Edits to a nanobody directed at a CheY-like receiver domain

The starting design is a 115-residue nanobody (VHH), modelled against a CheY chemotaxis protein or CheY-like receiver domain from Lishizhenia. All structures and changes in binding come from a computer model that assesses predicted interfaces, and none is measured. Numbering runs sequentially along each chain rather than following an antibody scheme.

Target sequence: MQLDRNKILLIDDNEITNFCNKDIIGDLNIFNEILAFTSPGETLDYLKSLFENKKDIPAIFIVDVKMPEMDGFELIDEIDELFEEHDFELMPLFFILTTSNHKRDYEQFDKTPQAKEYITKPLSEEKLKEMLSKFSFLD

Starting design: EVQLVESGGGLVQAGESLRLSCAASGSISSIIYMGWYRQPPGKQREGVAAISSRGNPGYAESVKGRFAISKANAKNTVYLQMNSLRPEDTAVYYCKVTTDDDDYWGQGTQVTVSS

This is the structural model for those sequences.
């Protein structure tokens, strides 16, 4: 199993935010598949199904911080545990997306080494291109 | 800096319609989305509909087929046509405008749907 560089996964409990972000990412014409989930549970179930079917894991995750039941940092921790359970040693790029630069969110980001970038909402084409360039996704 | 002027809220009976409008002014050239969110009593604010600068509309599942979002490009005004209203549509409705750098919110307008 590998990371699929043509797949990106969005997690935000707000359907409209997912619509807007999916539309922006689609305009880049970089990814073959843009997945969007509104709950951590759906996201974890999807990833479990990929391991069960030996499918490749999306290379990029854009994770909203504030969600009911489980926040974005907790979700990243759960994904890490799931990967460890399956001896999956490759690491997707996790981008944290948030509505503000609250001190608590910044401190939690510093404690989450899997999270590569902290992006203030709104997501824009310019912010996305900058981040993707940093991690060699733009050709 | 974007300024928003909202209108169109009110009290209606179930099954009736309302039309909300929101006009944006100021630094409008950087707008990428305009849309509507709502906060039902005692609940979190939730997305309702958005429309891109290219005219691509998106809707929450709870309003699909009943609500229609549109915009007047020349006036930077977004409209939400709300048909077949239900008591569960009762909420404060907020206009939201998204630019490259930030989100801007209206003050909100009350929509109340009585059974």
């Amino acid at each position: 199993m590998q990371l699929d560089r043509n797949k990106i996964l969005l997690i935000d409990d707000n359907e409209i935010t997912n619509f807007c972000n999916k539309d922006i990412i689609g305009d880049l014409n970089i990814f073959n598949e843009i997945l969007a989930f509104t709950s951590p549970g759906e996201t974890l179930d999807y990833l479990k199904s990929l391991f069960e079917n030996k499918k490749d894991i999306p290379a990029i995750f854009i994770v909203d911080v504030k969600m009911p039941e489980m926040d974005g940092f907790e979700l990243i921790d759960e994904i890490d545990e799931l990967f460890e359970e399956h001896d999956f040693e490759l690491m997707p790029l996790f981008f944290i997306l948030t509505t503000s630069n609250h001190k608590r969110d910044y401190e939690q980001f510093d404690k989450t080494p899997q999270a590569k970038e902290y992006i203030t909402k709104p997501l824009s084409e310019e912010k996305l291109k900058e981040m993707l360039s940093k991690f060699s996704f733009l050709d | 800096e974007v300024q928003l002027v909202e209108s169109g809220g009110g009290l209606v009976q179930a099954g009736e319609s309302l039309r909300l409008s929101c006009a944006a002014s100021g630094s409008i050239s950087s707008i990428i989305y305009m849309g509507w969110y709502r906060q039902p009593p005692g609940k979190q604010r939730e997305g309702v509909a958005a429309i891109s600068s290219r005219g691509n509309p998106g809707y929450a599942e709870s309003v699909k087929g009943r609500f229609a979002i549109s915009k007047a490009n020349a006036k930077n005004t977004v409209y939400l046509q709300m048909n077949s209203l239900r008591p569960e549509d009762t909420a404060v409705y907020y206009c939201k405008v998204t630019t490259d750098d930030d989100d801007y919110w209206g003050q909100g307008t009350q929509v109340t749907v009585s059974s």

The binder sits mainly on the target helix that carries Glu15 through Asp27. In CDR1, Tyr33 lies against target Cys20, Asp23 and Ile24, with hydrogen bonds to Asp23 and the Cys20 backbone. In CDR2, Arg54 forms a salt bridge with target Asp27, and Asn56 hydrogen-bonds to Asp23. From the framework, Tyr37 rests on target Ile16 and Glu61 makes a backbone hydrogen bond with Glu15. Thr98 of CDR3 meets Pro122 in a target loop. Below, edited residues are always the binder's, and the residues they contact are the target's.

Trial 1. Asn56→Arg and Pro57→Thr alter CDR2, where Asn56 hydrogen-bonds to Asp23 and Pro57 grazes Phe19. The pair is expected to enhance affinity and becomes the best design so far. Arg56 lies against Asp23 and forms salt bridges with it and Asp27, while Thr57 stays peripheral. A long cationic side chain spanning carboxylates one helical turn apart is the likely benefit, although the edits are not tested separately.

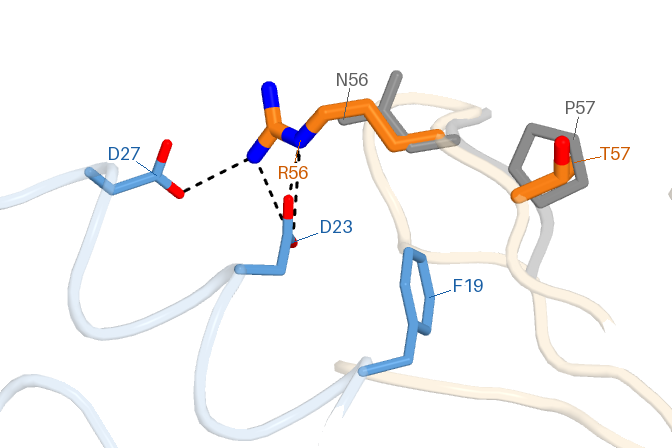
Asn56→Arg and Pro57→Thr near target Phe19, Asp23 and Asp27, with old side chains gray, new ones orange and target residues blue. These views use one predicted model apiece and draw its polar contacts as dashes; the discussion ignores those that don't recur across predictions.

Trial 2. Tyr59→Gln in CDR2 and Asp101→Glu in CDR3 replace residues that only brush Ile16 and Pro122, respectively. Predicted affinity is about the same, and neither edit is kept. Gln59 still brushes Ile16, and Glu101 skims Lys121 and Pro122 without forming a salt bridge. Both positions seem too marginal for these changes to matter.

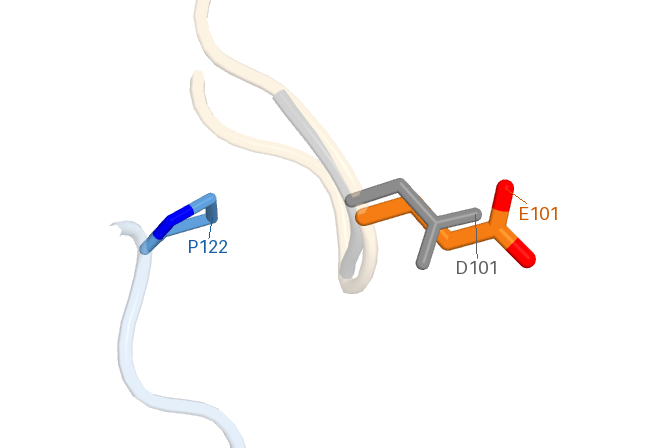
Asp101→Glu beside target Pro122.

Trial 3. Thr99→Ala and Asp103→Phe change CDR3 residues that each have slight contact with Pro122. No real change in affinity is expected, so the best design so far stands. Ala99 remains at the edge, while Phe103 settles against Lys121 and Pro122. Aromatic rings often pair well with proline, but covering this loop apparently adds little.

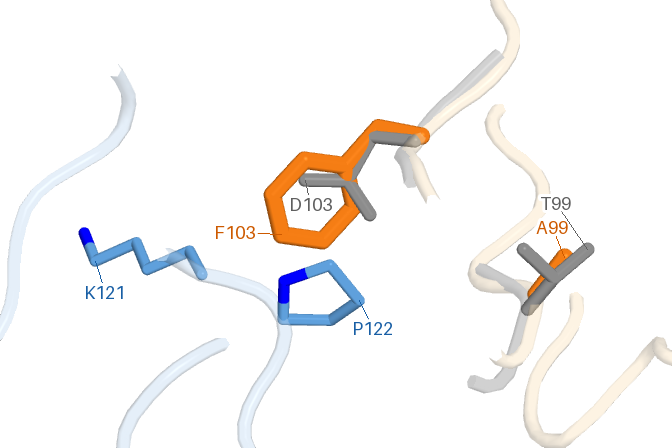
Asp103→Phe and Thr99→Ala with target Lys121 and Pro122.

Trial 4. Also in CDR3, Asp100→Glu lengthens a residue lightly touching Pro122, Ser124 and Lys127, and Asp102→Gln neutralizes one that grazes Pro122. Expected affinity holds steady, and the edits are dropped. Glu100 comes near the like-charged Glu126, and Gln102 still only grazes Pro122. Any repulsion is probably mild or offset by the other edit.

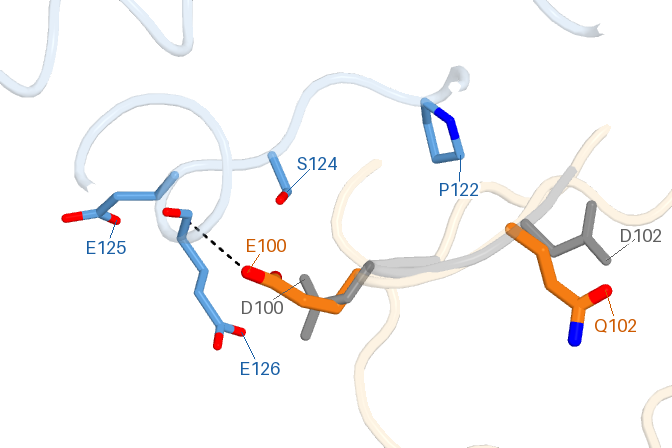
Asp100→Glu and Asp102→Gln with target Pro122, Ser124, Glu125 and Glu126.

Trial 5. Gly58→Phe adds a ring where CDR2 skims Ile16 and Phe19, and Asp100→Tyr adds another at the fringe of Pro122, Ser124 and Lys127. Together they are expected to reduce affinity and are discarded. Phe58 presses on Glu15, Ile16 and Phe19, while Tyr100 makes little contact. Binder Tyr37 gains a hydrogen bond to Asn14 and binder Ala50 meets Ile16, but binder Glu61 loses its bond to Glu15. The added bulk may shift the binder on the helix.

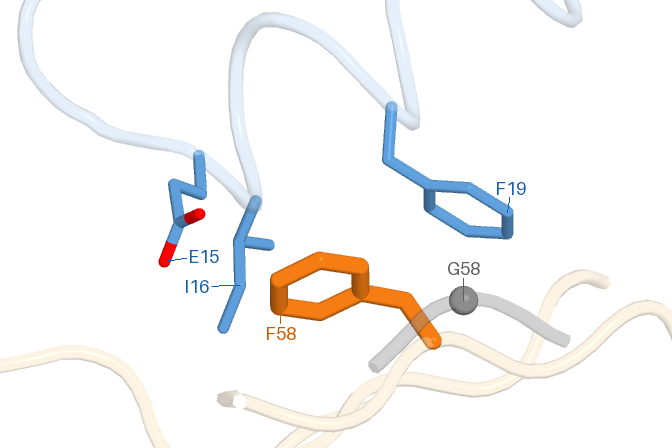
Gly58→Phe with target Glu15, Ile16 and Phe19.

Trial 6. Tyr33→Val removes the CDR1 ring that covers Cys20, Asp23 and Ile24, along with its hydrogen bonds, and Asp103→Val replaces a residue bordering Pro122. A large reduction in affinity is expected, and neither edit survives. Val33 reaches only Cys20, Val103 has no stable contact, and binder Glu61 again releases Glu15. Position 33 is the likelier cause, since valine is too short to cover the same stretch of helix.

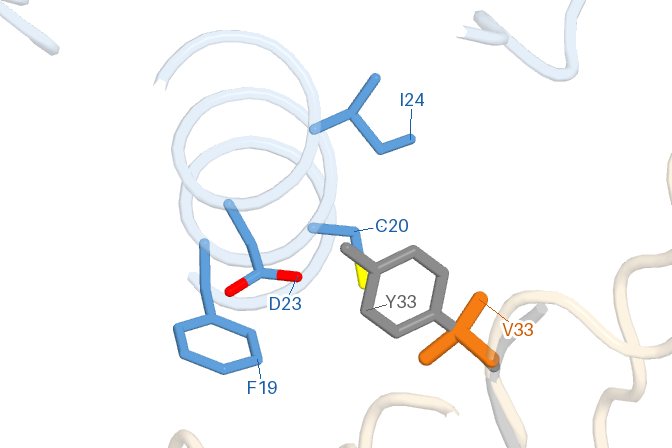
Tyr33→Val with target Phe19, Cys20, Asp23 and Ile24.

Trial 7. Tyr33→Phe removes the hydroxyl that hydrogen-bonds to Asp23 and the Cys20 backbone, and Asp103→Glu extends the residue bordering Pro122. These edits are expected to enhance affinity, and both enter the best design so far. Phe33 still covers Cys20, Asp23 and Ile24, and Glu103 now rests on Pro122. The ring appears to matter more than its hydrogen bonds, which may not repay the cost of burying a polar group, though Glu103 could also contribute.

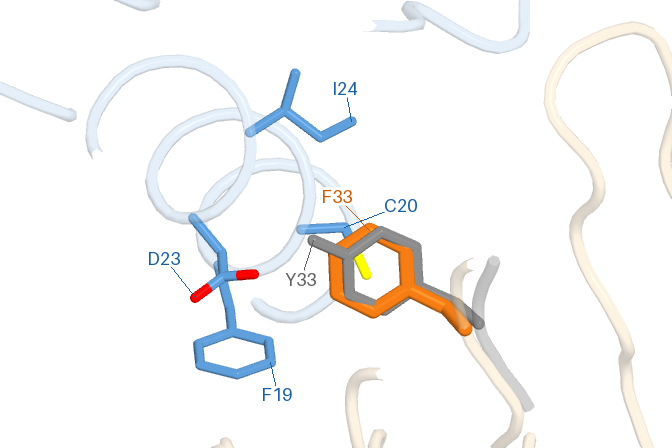
Tyr33→Phe with target Phe19, Cys20, Asp23 and Ile24.

Trial 8. Asp100→Pro and Glu103→Ile remove acidic groups from CDR3. At this stage Asp100 makes a backbone hydrogen bond with Ser124 and sits near Glu126, while Glu103 rests on Pro122. Affinity is expected to be essentially unchanged, and the edits are set aside. Pro100 only skims Pro122, Ser124 and Lys127, and Ile103 lies against Lys121 and Pro122. Relief from charge repulsion may balance the lost bond.

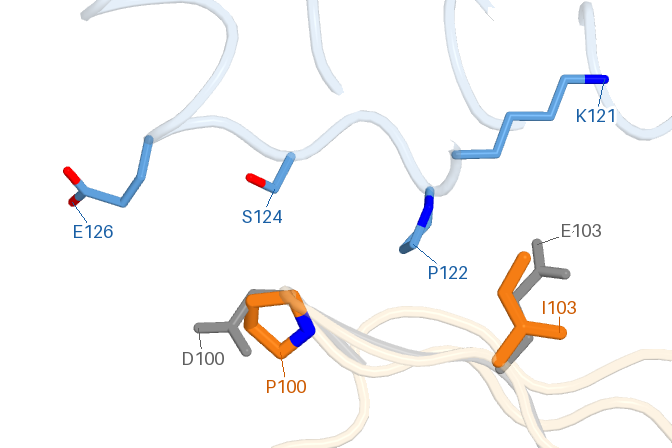
Asp100→Pro and Glu103→Ile with target Lys121, Pro122, Ser124 and Glu126.

Trial 9. Arg56→Phe replaces the residue bridging Asp23 and Asp27, and Gly58→Pro stiffens CDR2 where it skims Ile16 and Phe19. The combination is expected to reduce affinity sharply and is rejected. Phe56 finds no lasting partner, while Pro58 meets Phe19. Elsewhere in the binder, Arg54 pairs with Asp23, Tyr37 trades its Ile16 contact for a hydrogen bond to Thr17, and Ala50 leaves Phe19. Losing the arginine's salt bridges is a plausible cause, but proline may also distort the backbone.

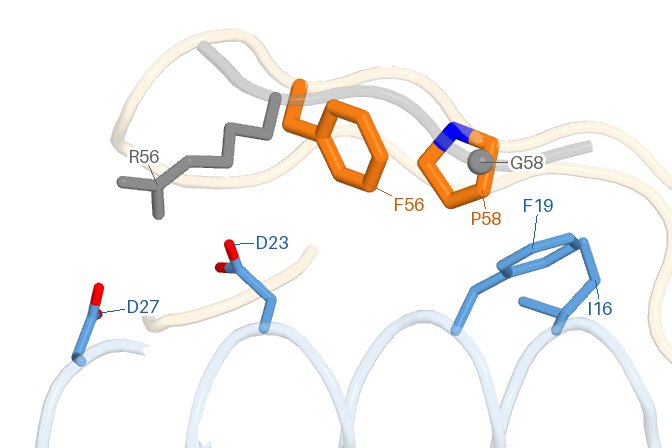
Arg56→Phe and Gly58→Pro with target Ile16, Phe19, Asp23 and Asp27.

Trial 10. Thr57→Ser and Asp101→Val alter residues in glancing contact with Phe19 and Pro122, respectively. The model expects comparable affinity, so the best design so far is retained. Both new residues are as peripheral as the old. Binder Asp100 loses its backbone hydrogen bond with Ser124, which suggests that this bond is worth little.

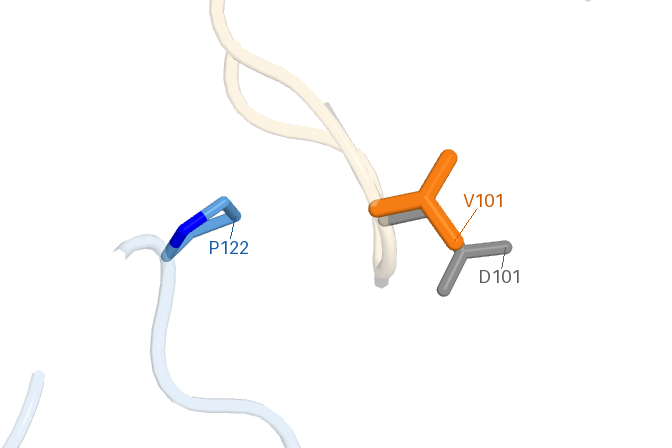
Asp101→Val beside target Pro122.

Trial 11. Ile32→Arg changes a CDR1 residue that brushes Ile24 and Leu123, and Arg54→Lys changes a CDR2 residue that by now only grazes Asp27. Enhanced affinity is expected, and both edits are carried forward. Arg32 forms salt bridges with Asp23 and Asp27 and lies against Ile24, while Lys54 pairs with Asp27. Binder Asp100 now rests on Ser124, without the hydrogen bond and clear of Glu126. More positive charge facing the aspartates probably helps, though neither edit can be credited alone.

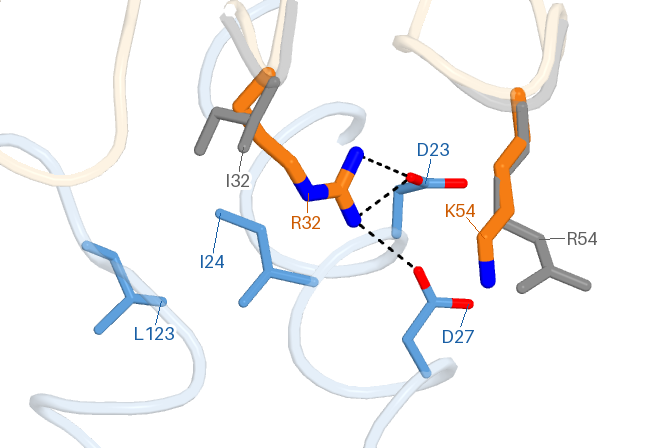
Ile32→Arg and Arg54→Lys with target Asp23, Ile24, Asp27 and Leu123.

Trial 12. Lys54→Gly and Asp100→Gly delete side chains that pair with Asp27 and rest on Ser124, respectively. Predicted affinity hardly moves, and the glycines are not adopted. Gly54 has no stable contact, and Gly100 merely skims Pro122, Leu123 and Ser124. Among other binder residues, Asp101 now hydrogen-bonds to Ser124 and meets Lys127, Phe33 reaches Phe19, and Arg32 leaves Ile24. Lys54 may be dispensable because binder Arg32 and Arg56 still engage Asp27.

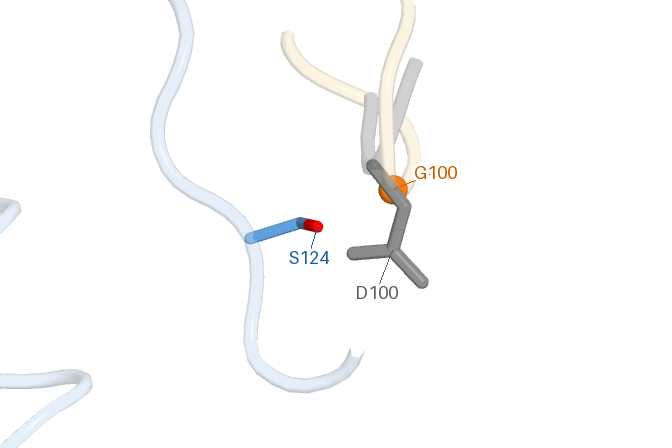
Asp100→Gly beside target Ser124.

Trial 13. Arg32→Lys shortens the residue that engages Asp23, Ile24 and Asp27, and Ala50→Phe enlarges a CDR2 residue that sits against Phe19. The expected result is a large reduction in affinity, and both edits are abandoned. The model cannot place this binder reliably, so no new contacts can be assigned. A ring may not fit where alanine already meets the helix, but that remains conjecture.

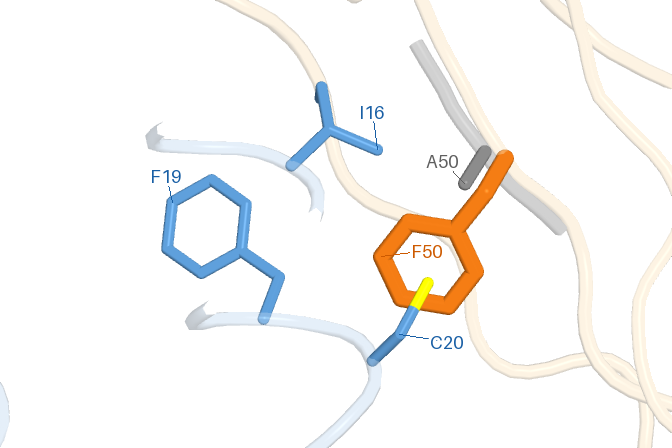
Ala50→Phe with target Ile16, Phe19 and Cys20.

Trial 14. Asp100→Trp and Glu103→Arg put larger side chains at the CDR3 positions resting on Ser124 and Pro122. This pair is expected to reduce affinity and is not kept. Trp100 only brushes Glu125, and Arg103 only brushes the target's Thr99 and Lys121, although binder Phe33 gains contact with Phe19. Neither large residue seems to find a seat, and arginine may be unwelcome beside Lys121.

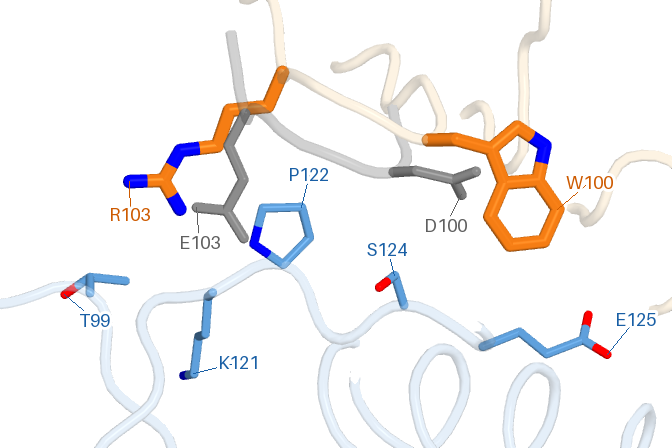
Asp100→Trp and Glu103→Arg with target Thr99, Lys121, Pro122, Ser124 and Glu125.

Trial 15. In CDR2, Ser52→Phe enlarges a residue grazing Asp23, and Arg56→Thr replaces the one bridging Asp23 and Asp27. Affinity is expected to fall steeply, so the best design so far stays. Phe52 covers Phe19, Cys20 and Asp23, while Thr56 just skims Phe19. Binder Phe33 leaves Asp23 and Ile24, and binder Ala50 leaves Phe19. New polar links, from binder Tyr37 to Thr17, Gly47 to Asn14 and Lys54 to Asp23, do not compensate. The new ring probably displaces Phe33, compounding the loss of the arginine.

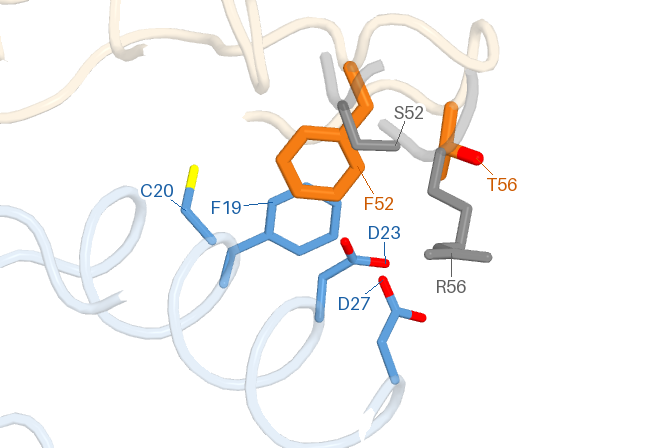
Ser52→Phe and Arg56→Thr with target Phe19, Cys20, Asp23 and Asp27.

Trial 16. Phe33→Tyr restores the hydroxyl to the ring over Cys20, Asp23 and Ile24, and Ala50→Gly removes the methyl group against Phe19. Reduced affinity is expected, and the edits go no further. Tyr33 regains its hydrogen bonds and also meets Phe19, but Gly50 only grazes Ile16 and Phe19. Binder Arg32 loses its salt bridges and its Ile24 contact. The hydroxyl may compete for Asp23, or the missing methyl may loosen the fit.

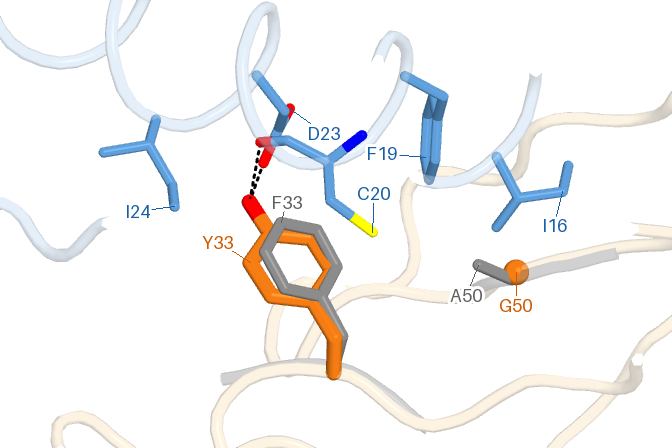
Phe33→Tyr and Ala50→Gly with target Ile16, Phe19, Cys20, Asp23 and Ile24.

Trial 17. Phe33→Leu replaces the ring over Cys20, Asp23 and Ile24, and Arg56→Tyr replaces the cation between Asp23 and Asp27. They are expected to reduce affinity greatly and are discarded. Leu33 holds Cys20 and Ile24 but not Asp23, and Tyr56 only brushes Phe19 and Asp23. Binder Tyr37 gains a hydrogen bond to Thr17, while binder Glu61, Asp100 and Glu103 lose their hold on Glu15, Ser124 and Pro122. Weakening both central positions seems to unsettle the wider interface.

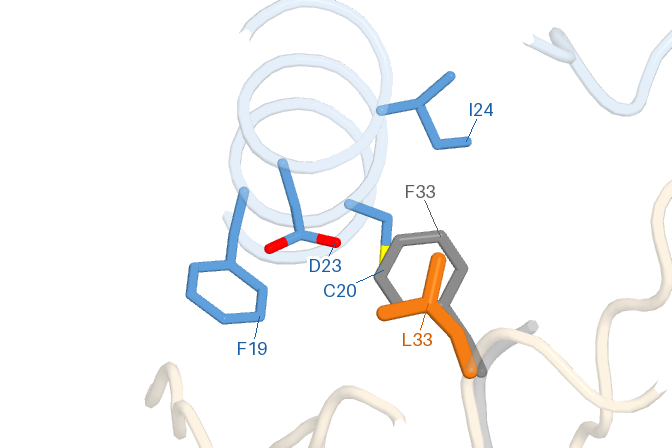
Phe33→Leu with target Phe19, Cys20, Asp23 and Ile24.

Trial 18. Arg32→Asn replaces the residue engaging Asp23, Ile24 and Asp27, and Tyr59→Phe trims one that brushes Ile16. Little change in affinity is expected, and the best design so far remains. Asn32 makes no stable contact, Phe59 still brushes Ile16, and binder Asp100 is again near Glu126. The contacts do not explain why losing salt bridges costs so little, though binder Lys54 and Arg56 may suffice for the aspartates.

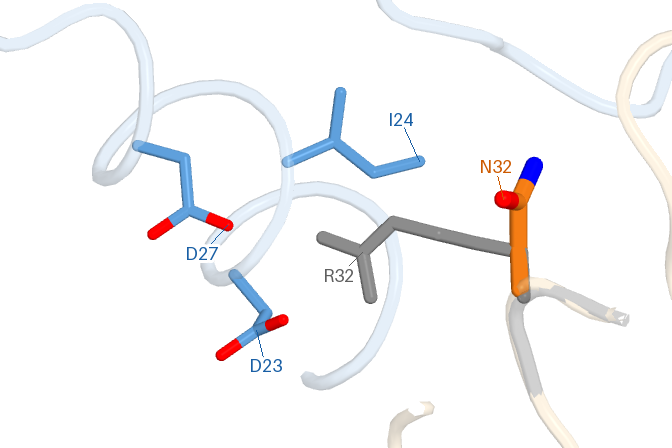
Arg32→Asn with target Asp23, Ile24 and Asp27.

The best design overall comes from trial 11 and carries Ile32→Arg, Tyr33→Phe, Arg54→Lys, Asn56→Arg, Pro57→Thr and Asp103→Glu. Its interface is predicted with confidence, and it is expected to have much higher affinity than the starting design.

Final design: EVQLVESGGGLVQAGESLRLSCAASGSISSIRFMGWYRQPPGKQREGVAAISSKGRTGYAESVKGRFAISKANAKNTVYLQMNSLRPEDTAVYYCKVTTDDDEYWGQGTQVTVSS

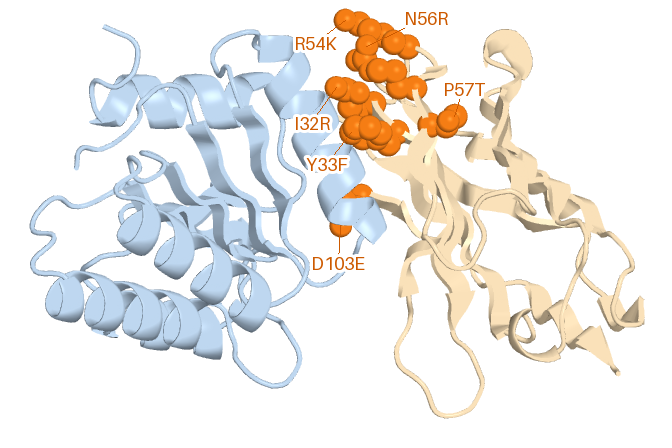
The whole final complex, with the target pale blue, the binder pale orange and side chains that differ from the start as orange spheres.

Against this target, the predictions favor an aromatic ring on the helix with positive charge beside it. Binder position 33 does best as phenylalanine, covering target Cys20, Asp23 and Ile24, and position 56 as arginine, bridging Asp23 and Asp27. Every variant with an aliphatic residue at 33, or with Arg56 replaced, has much lower predicted affinity, although each includes a second edit. Binder Arg32 and Lys54 reinforce the charge pairing, and either appears expendable while the other remains.

The predictions also favor small residues where the binder lies close to the helix: Ala50 against target Phe19, with Ser52 and Gly58 nearby. Phenylalanine at any of these, proline at 58 and glycine at 50 appear only in designs with lower expected affinity. Binder Tyr37 and Thr98 provide further contact with target Ile16 and Pro122. Binder positions 57, 59 and 99 to 103 tolerate varied side chains with little predicted effect, though the pairs containing a large aromatic at 100, or arginine or valine at 103, argue for caution with those choices.